# Designing a minibinder for ribonuclease VapC

The target is ribonuclease VapC from Hyphomicrobiales, possibly just one domain of it. The site is a mostly helical surface that mixes nonpolar and charged side chains.

Target sequence: MFIDASAVIASLTGEPEAEIVGAKIDAARTAFAVSPVSLLETVANLARILREDHDTAHARVQEFLRVLDARTVSITPEIGMTAIAAHARYGKGRGHKARLNLGDCFAYACAKQLRVPLLCVGDDFIHTDVKVA

Starting 80-residue binder: MEEPIKKIEENLKKLNEVIKNTKEFIKSNGKEYKKAPEEEKKRLKFRIKYMMISFSIQKLKILVDIREQLEKIKEELENQ

Modelled complex:
Amino acid sequence: MFIDASAVIASLTGEPEAEIVGAKIDAARTAFAVSPVSLLETVANLARILREDHDTAHARVQEFLRVLDARTVSITPEIGMTAIAAHARYGKGRGHKARLNLGDCFAYACAKQLRVPLLCVGDDFIHTDVKVA
Amino acid sequence: MEEPIKKIEENLKKLNEVIKNTKEFIKSNGKEYKKAPEEEKKRLKFRIKYMMISFSIQKLKILVDIREQLEKIKEELENQ
Repeated sequence: MFIDASAVIASLTGEPEAEIVGAKIDAARTAFAVSPVSLLETVANLARILREDHDTAHARVQEFLRVLDARTVSITPEIGMTAIAAHARYGKGRGHKARLNLGDCFAYACAKQLRVPLLCVGDDFIHTDVKVA
Repeated sequence: MEEPIKKIEENLKKLNEVIKNTKEFIKSNGKEYKKAPEEEKKRLKFRIKYMMISFSIQKLKILVDIREQLEKIKEELENQ
């Protein structure tokens, strides 16, 4: 499954959704994947939340991803094209309920291109055609 | 002064909850691990490692939030 930054942050910081995310991670039968975009979002948010520099937050995120045995997938031109299409259809300010920001569009695109469920928190993705984990 | 103290009280409640949850997790998952058949032990180790990282970061977040409020109180007292 592809793990959005929202799910990683919720899990790491103990937000109310952490229990549900943890149960989905524990039940998963597929390998875990993240992208450089979701990694950047996660690291930046964790650094802000913990009042730490990006290098320190990055090390914490990498340890978590190592425990999950998560792979980092490349952002290919095909993923970029899928993210552009996602933004046109579901993007924030495009009049759609989903209201995906740029990072969300890449999470969507990665999940679609890999043909895996998207693990996320919140209700933005449920209004798209992506399979939510 | 009242707002920082209120925020500290809120964070102390969160800290107590995380401490309680950590202790309960260690106890219950330790028992489950000892009883588990060998084919389940790898999955249980994965869950334990994952959750211990989560609990550690949750505690750190709470302590950083408390420290920020204590710094505000100290600054207010020094300006009196």

Every structure and outcome here comes from computation, and no affinity has been measured.

On the target, Leu12, Ile25, Ile49, Leu50, Phe64, Val67 and Leu68 offer nonpolar surface, while Asp26, Arg51, Arg60 and Glu63 carry charges. The binder meets them with its second helix. Substitutions are always in the binder, and each trial starts from the best design so far.

## Trial 1

Do Phe46→Tyr and Val64→Leu make the binder stickier? No, it is predicted to be far less sticky.

Binder Phe46 lies against the target's Ile25 and Leu68, and binder Val64 against target Arg51. The variant cannot be placed reliably, so its contacts are unknown. A hydroxyl in a nonpolar patch or extra bulk near Arg51 could be responsible. The starting design stays.

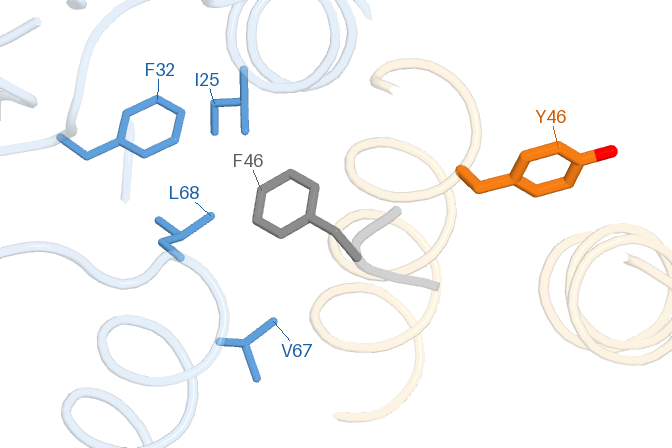
Phe46→Tyr is overlaid on the earlier pose near target Ile25, Val67 and Leu68, with the old side chain gray, the new one orange and target residues blue. Dashes in these pictures mark polar contacts in a single prediction; the description keeps to bonds found in a majority of the models.

## Trial 2

How does the Lys49→Ala, Val64→Ala variant bind compared with the best design so far? Its predicted binding is about the same.

Binder Ala49 still meets target Val67. Binder Ala64 keeps target Arg51 and adds target Leu50, which binder Leu60 lets go. Small side chains seem sufficient at both positions, but the pair is not adopted.

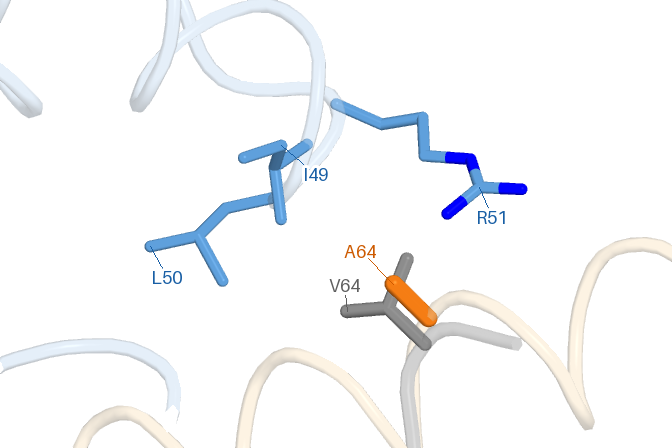
Val64→Ala is shown beside target Ile49, Leu50 and Arg51.

## Trial 3

Do Ser28→Lys and Ser56→Glu give a better, worse or equivalent binder? A better one, by prediction.

Neither position, 28 in the first helix or 56 in the second, touches the target consistently before or after. Binder Tyr50 even loses some packing against target Gly22, so contacts do not explain the gain. Lysine and glutamate favor helices more than serine does, which may steady the binder. Both are carried forward.

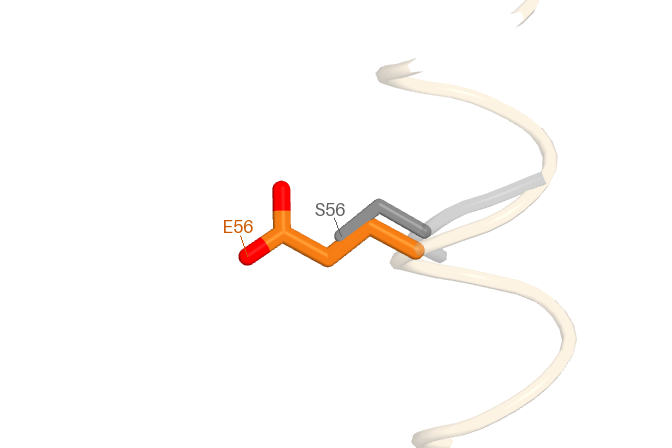
Ser56→Glu is shown with no target residue close enough to draw.

## Trial 4

Is binding impaired by Arg47→Gln? Yes, the model finds it impaired.

Both side chains rest against target Asp26, and binder Tyr50 gains a hydrogen bond to target Ser11. The likely cost is the removal of a positive charge beside the aspartate, which can attract even without a salt bridge. Arg47 stays.

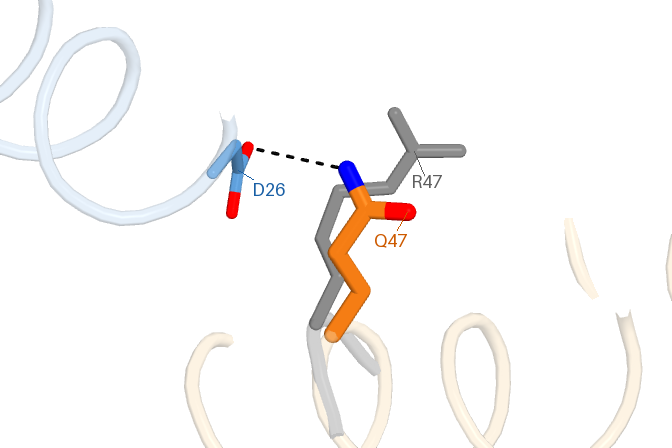
Arg47→Gln is shown beside target Asp26.

## Trial 5

Do Ile53→Thr and Glu68→Leu compromise binding? Yes, the predicted loss is severe.

Binder Ile53 sits against the target's Glu63 and Phe64, and binder Glu68 forms a salt bridge with target Arg51. Threonine offers less nonpolar surface and leucine cannot pair with a charge, so either could be at fault. No dependable bound structure emerges, and both are discarded.

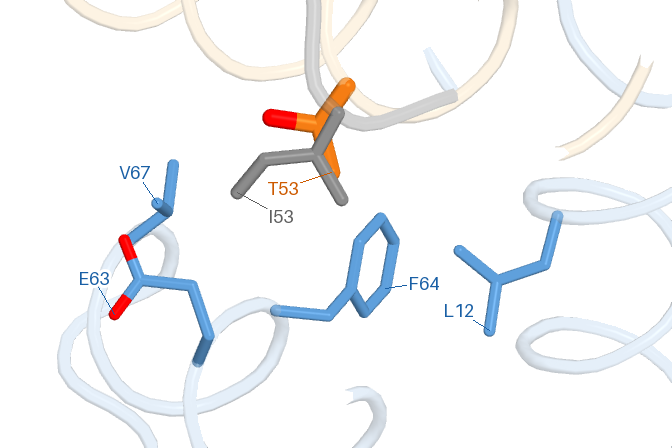
Ile53→Thr is shown near target Leu12, Glu63, Phe64 and Val67.

## Trial 6

Would you keep or drop the Lys61→Ala, Glu68→Asp variant? Drop it, as predicted binding suffers.

Binder Lys61 leans on target Ile49, whereas alanine only grazes the target's Ile49 and Leu50. Binder Asp68 preserves the salt bridge to target Arg51. That points toward the loss of lysine's long side chain, although the shorter acid may also contribute.

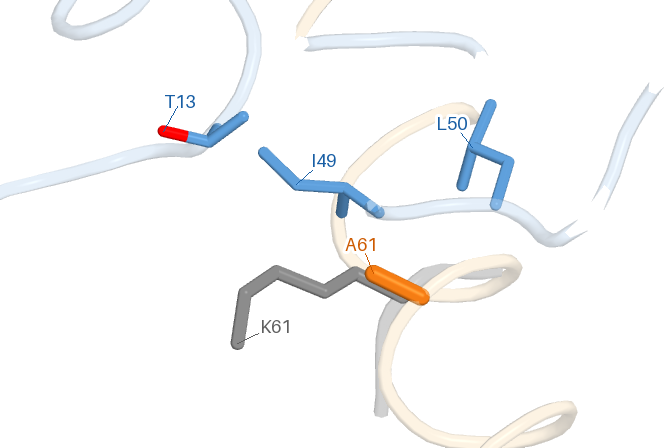
Lys61→Ala is shown near target Thr13, Ile49 and Leu50.

## Trial 7

Do Tyr50→Arg and Asp65→Asn make the binder stickier? Yes, it is predicted to be stickier.

Binder Tyr50 lies against the target's Ile25, Phe64 and Leu68, and hydrogen-bonds to its Asp26 and Gly22 backbone. Arginine keeps Ile25 and Phe64 and forms a salt bridge with Asp26. Its carbon stem and charged tip plausibly suit a nonpolar patch bordered by an acid.

Meanwhile, binder Asn65 gives up the aspartate's salt bridge to target Arg51. Binder Ser54 gains contact with target Leu12, and binder Lys61 hydrogen-bonds to the backbone of target Thr13. Both substitutions are carried forward, and the credit cannot be divided.

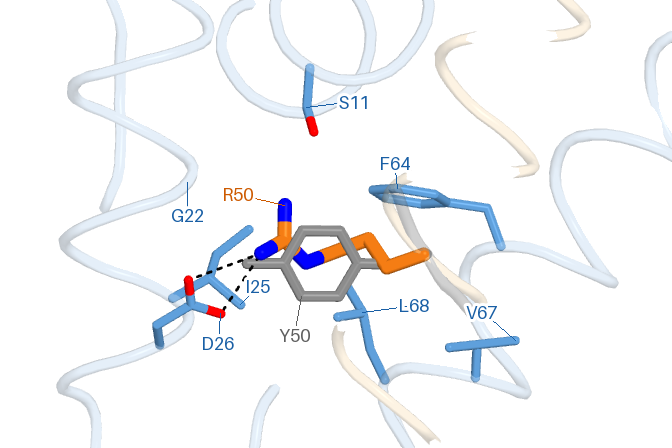
Tyr50→Arg is shown among target Gly22, Ile25, Asp26, Phe64 and Leu68.

## Trial 8

How does the Ile53→Gln variant bind compared with the best design so far? It is expected to bind far more weakly.

Isoleucine's contacts with the target's Glu63 and Phe64 disappear, glutamine finds no lasting partner, and the binder docks differently. This lone substitution suggests that a compact nonpolar side chain here helps seat the helix. Ile53 stays.

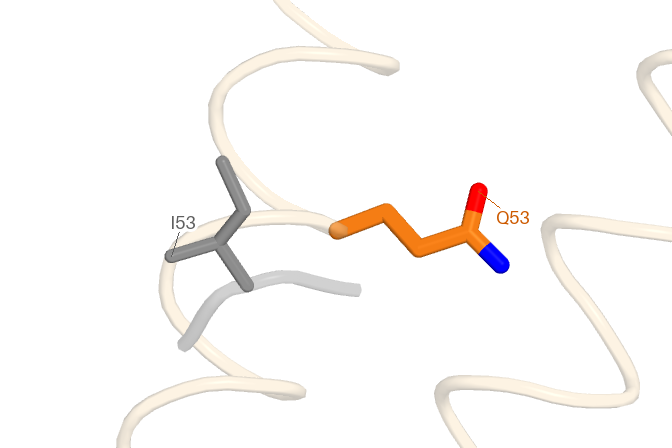
Ile53→Gln is shown with the earlier binder overlaid on the variant's pose and no target residue close enough to draw.

## Trial 9

Do Ser54→Phe and Leu60→Ser give a better, worse or equivalent binder? The prediction is a much worse binder.

Binder Ser54 hydrogen-bonds to the backbone of target Ser11 and touches target Leu12. Phenylalanine loses both and meets target Ala18 instead. Binder Ser60 trades leucine's light contacts for a hydrogen bond to target Arg60.

Nearby, binder Ile57 and Gln58 lose target Thr13, and Ile57 also loses target Leu46. The bulky ring may be prying the helix away, though its effect is not isolated. Neither substitution is kept.

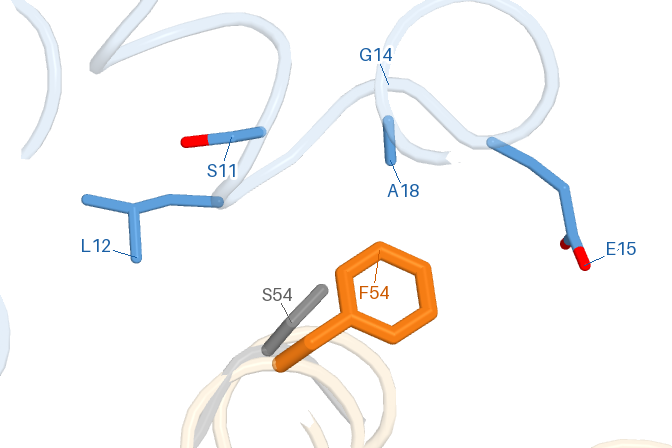
Ser54→Phe is shown near target Ser11, Leu12 and Ala18.

## Trial 10

Is binding impaired by Ile53→Tyr and Lys61→Met? Yes, predicted binding falls.

Binder Tyr53 keeps the target's Glu63 and Phe64, adds its Leu12 and hydrogen-bonds to its Arg60 backbone. Binder Met61 touches the target's Thr13, Ile49 and Leu50 but cannot make lysine's hydrogen bond. Between them, binder Ile57 loses the target's Thr13, Leu46 and Leu50. The new contacts seem to come at a neighbor's expense, and the pair is rejected.

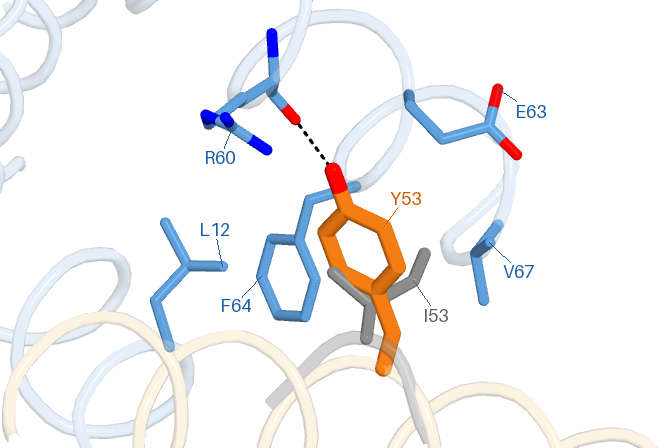
Ile53→Tyr is shown near target Leu12, Arg60, Glu63 and Phe64.

## Trial 11

Do Phe46→Tyr and Ile57→Pro compromise binding? Yes, and heavily, according to the prediction.

Binder Phe46 only brushes target Val67 in this design, while binder Ile57 nestles among the target's Leu12, Thr13, Leu46, Leu50 and Arg60. The variant has no trustworthy placement and is dropped. Proline disrupts helices and is an obvious suspect, but Tyr46 also featured in trial 1 and cannot be cleared.

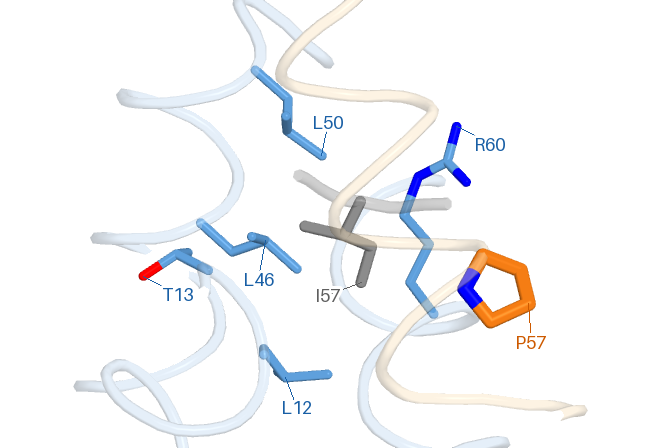
Ile57→Pro is overlaid on the earlier pose among target Leu12, Thr13, Leu46, Leu50 and Arg60.

## Trial 12

Would you keep or drop the Arg43→Asn, Arg50→Met variant? Drop it, since modelled binding weakens.

Binder Arg43 has no consistent partner in this design, and asparagine just skims target Arg29. Binder Met50 keeps the target's Ile25 and Phe64 and adds its Val67 and Leu68, but loses the Asp26 salt bridge. Binder Lys61 also loses its hydrogen bond. Extra nonpolar contact apparently does not make up for these losses.

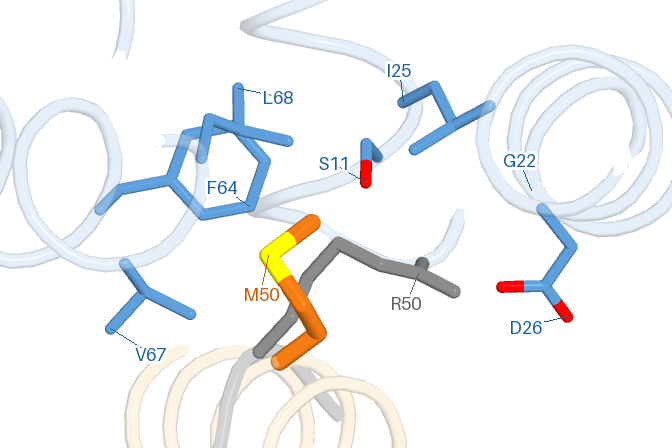
Arg50→Met is shown among target Ile25, Asp26, Phe64, Val67 and Leu68.

## Trial 13

Does Arg50→Val make the binder stickier? No, it is computed to be less sticky.

Valine loses the target's Asp26 and Ile25 and only grazes its Phe64, Val67 and Leu68. Binder Phe46 and Ile53 gain contact with target Val67, but binder Ser54 loses target Leu12. Made alone, this substitution supports a need for reach, charge or both at binder position 50. Arg50 stays.

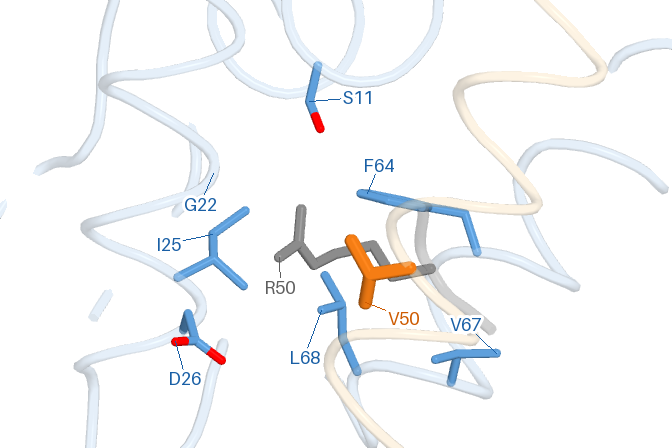
Arg50→Val is shown among target Ile25, Asp26, Phe64, Val67 and Leu68.

## Trial 14

How does the Phe46→Val variant bind compared with the best design so far? It is predicted to bind more tightly.

Phenylalanine only brushes target Val67, and valine is similarly light against the target's Val67 and Leu68. The clearer change is one helical turn away. Binder Arg50 leaves target Ile25, settles against target Gly22 and hydrogen-bonds to its backbone, while keeping the salt bridge. Removing the ring may give the arginine room. Val46 is carried forward.

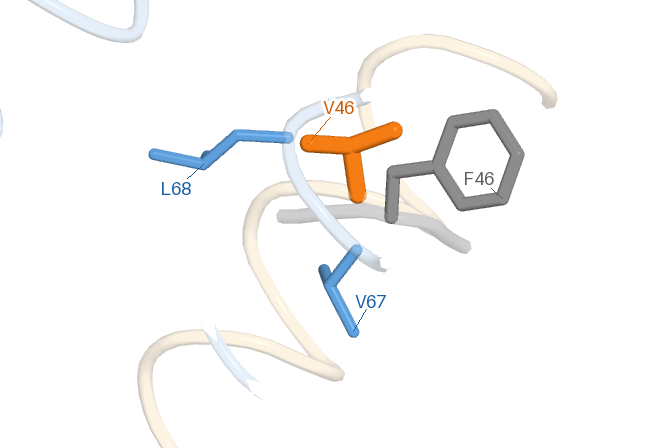
Phe46→Val is shown beside target Val67 and Leu68.

## Trial 15

Do Arg50→Tyr and Lys61→Glu give a better, worse or equivalent binder? A worse one, by prediction.

Binder Tyr50 keeps the Gly22 backbone bond and covers the target's Ile25, Phe64 and Leu68, but offers Asp26 only a hydrogen bond. Binder Arg47 forms a salt bridge there instead. Binder Glu61 still touches target Ile49, but its carboxylate cannot donate lysine's bond to the target's Thr13 backbone. Either change could explain the decline, and neither is kept.

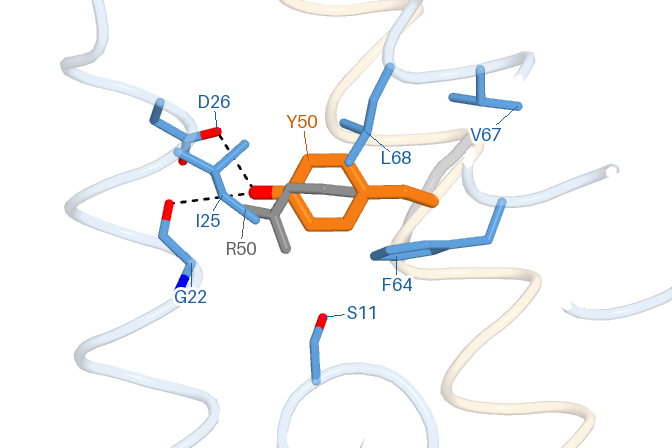
Arg50→Tyr is shown among target Gly22, Ile25, Asp26, Phe64 and Leu68.

## Trial 16

Is binding impaired by Arg50→Gly? Yes, it is predicted to weaken.

Glycine gives up arginine's bonds to the target's Gly22 and Asp26, leaving faint contact with its Phe64 and Val67. Binder Arg43 and Arg47 both form salt bridges with Asp26, yet do not compensate. Charge pairing alone therefore seems insufficient, although glycine may also loosen the helix. Arg50 stays.

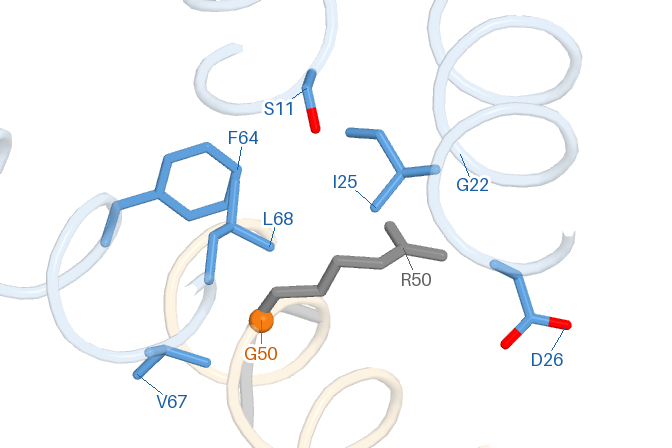
Arg50→Gly is shown among target Gly22, Asp26, Phe64 and Val67.

## Trial 17

Do Lys49→Met and Val64→Ala compromise binding? No, predicted binding roughly matches the best design so far.

Binder Met49 keeps target Val67, and binder Ala64 keeps the target's Leu50 and Arg51. Binder Glu56 gains a salt bridge to target Arg60, while binder Leu60 loses target Leu50. As in trial 2, both substituted positions look tolerant. The design stays unchanged.

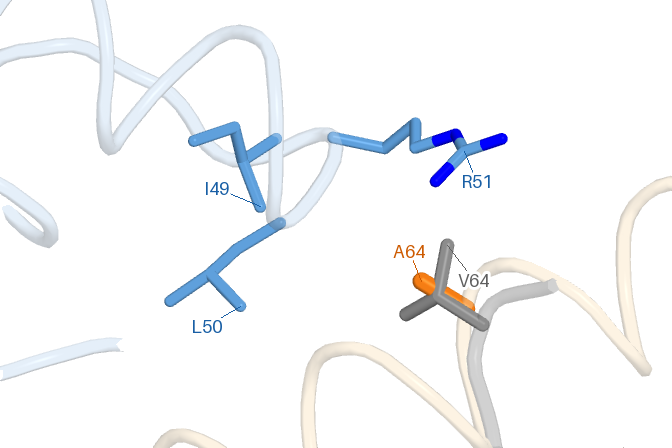
Val64→Ala is shown next to target Ile49, Leu50 and Arg51.

## Trial 18

Would you keep or drop the Arg43→Lys, Ile53→Ala variant? Drop it, because computed binding suffers.

In this design, binder Arg43 hydrogen-bonds to the backbone of target Asp26, a residue that lysine merely skims. Binder Ala53 loses isoleucine's contact with target Glu63. Binder Arg50 also slips from target Gly22, and binder Lys49 comes near the like-charged target Arg66. The shorter side chains may let the helix shift, but their effects cannot be separated.

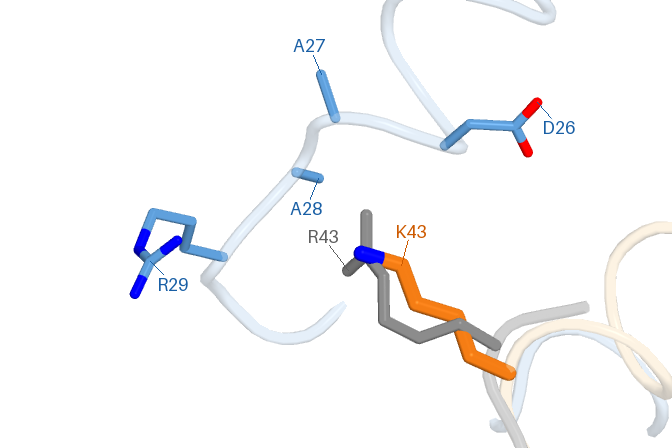
Arg43→Lys is shown near target Asp26, Ala27, Ala28 and Arg29.

## What this target wants from a binder

The best design overall comes from trial 14 and carries Ser28→Lys, Phe46→Val, Tyr50→Arg, Ser56→Glu and Asp65→Asn. It is predicted to bind far better than the start, with a confidently modelled interface.

Final sequence: MEEPIKKIEENLKKLNEVIKNTKEFIKKNGKEYKKAPEEEKKRLKVRIKRMMISFEIQKLKILVNIREQLEKIKEELENQ

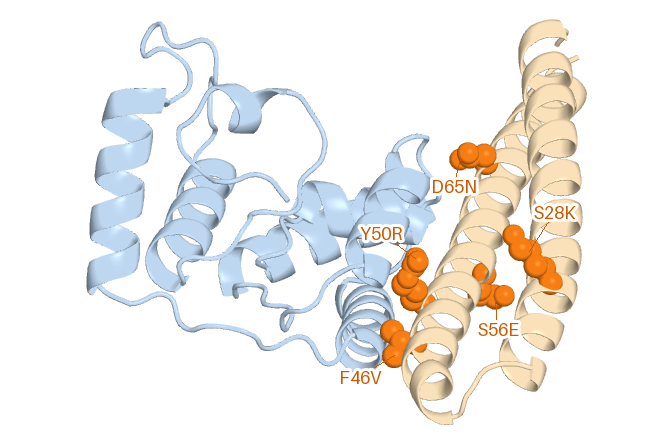
The final complex shows the target in pale blue, the binder in pale orange and side chains that differ from the start as orange spheres.

The predictions favor positive charge around target Asp26. Binder Arg50 pairs with it while lying against the target's Gly22 and Phe64, with binder Arg43 and Arg47 alongside. A modest nonpolar side chain, valine, is favored over phenylalanine at binder position 46.

In the middle of the helix, they favor isoleucine at binder position 53, near the target's Glu63 and Phe64, and at 57, among its Leu12, Thr13 and Leu50. Small, polar binder Ser54 bonds to the backbone of the target's Ser11 and Leu12. Farther along, binder Lys61 reaches the target's Thr13 backbone, and binder Glu68 pairs with target Arg51. Much of this evidence comes from paired substitutions.

Binder position 49 appears to accept alanine or methionine, and 64 alanine. The clearest things to avoid are glutamine at binder positions 47 and 53, and valine or glycine at 50. The predictions also disfavor variants carrying tyrosine at 46, a bulky ring at 53 or 54, or proline at 57, although none of those is tested alone.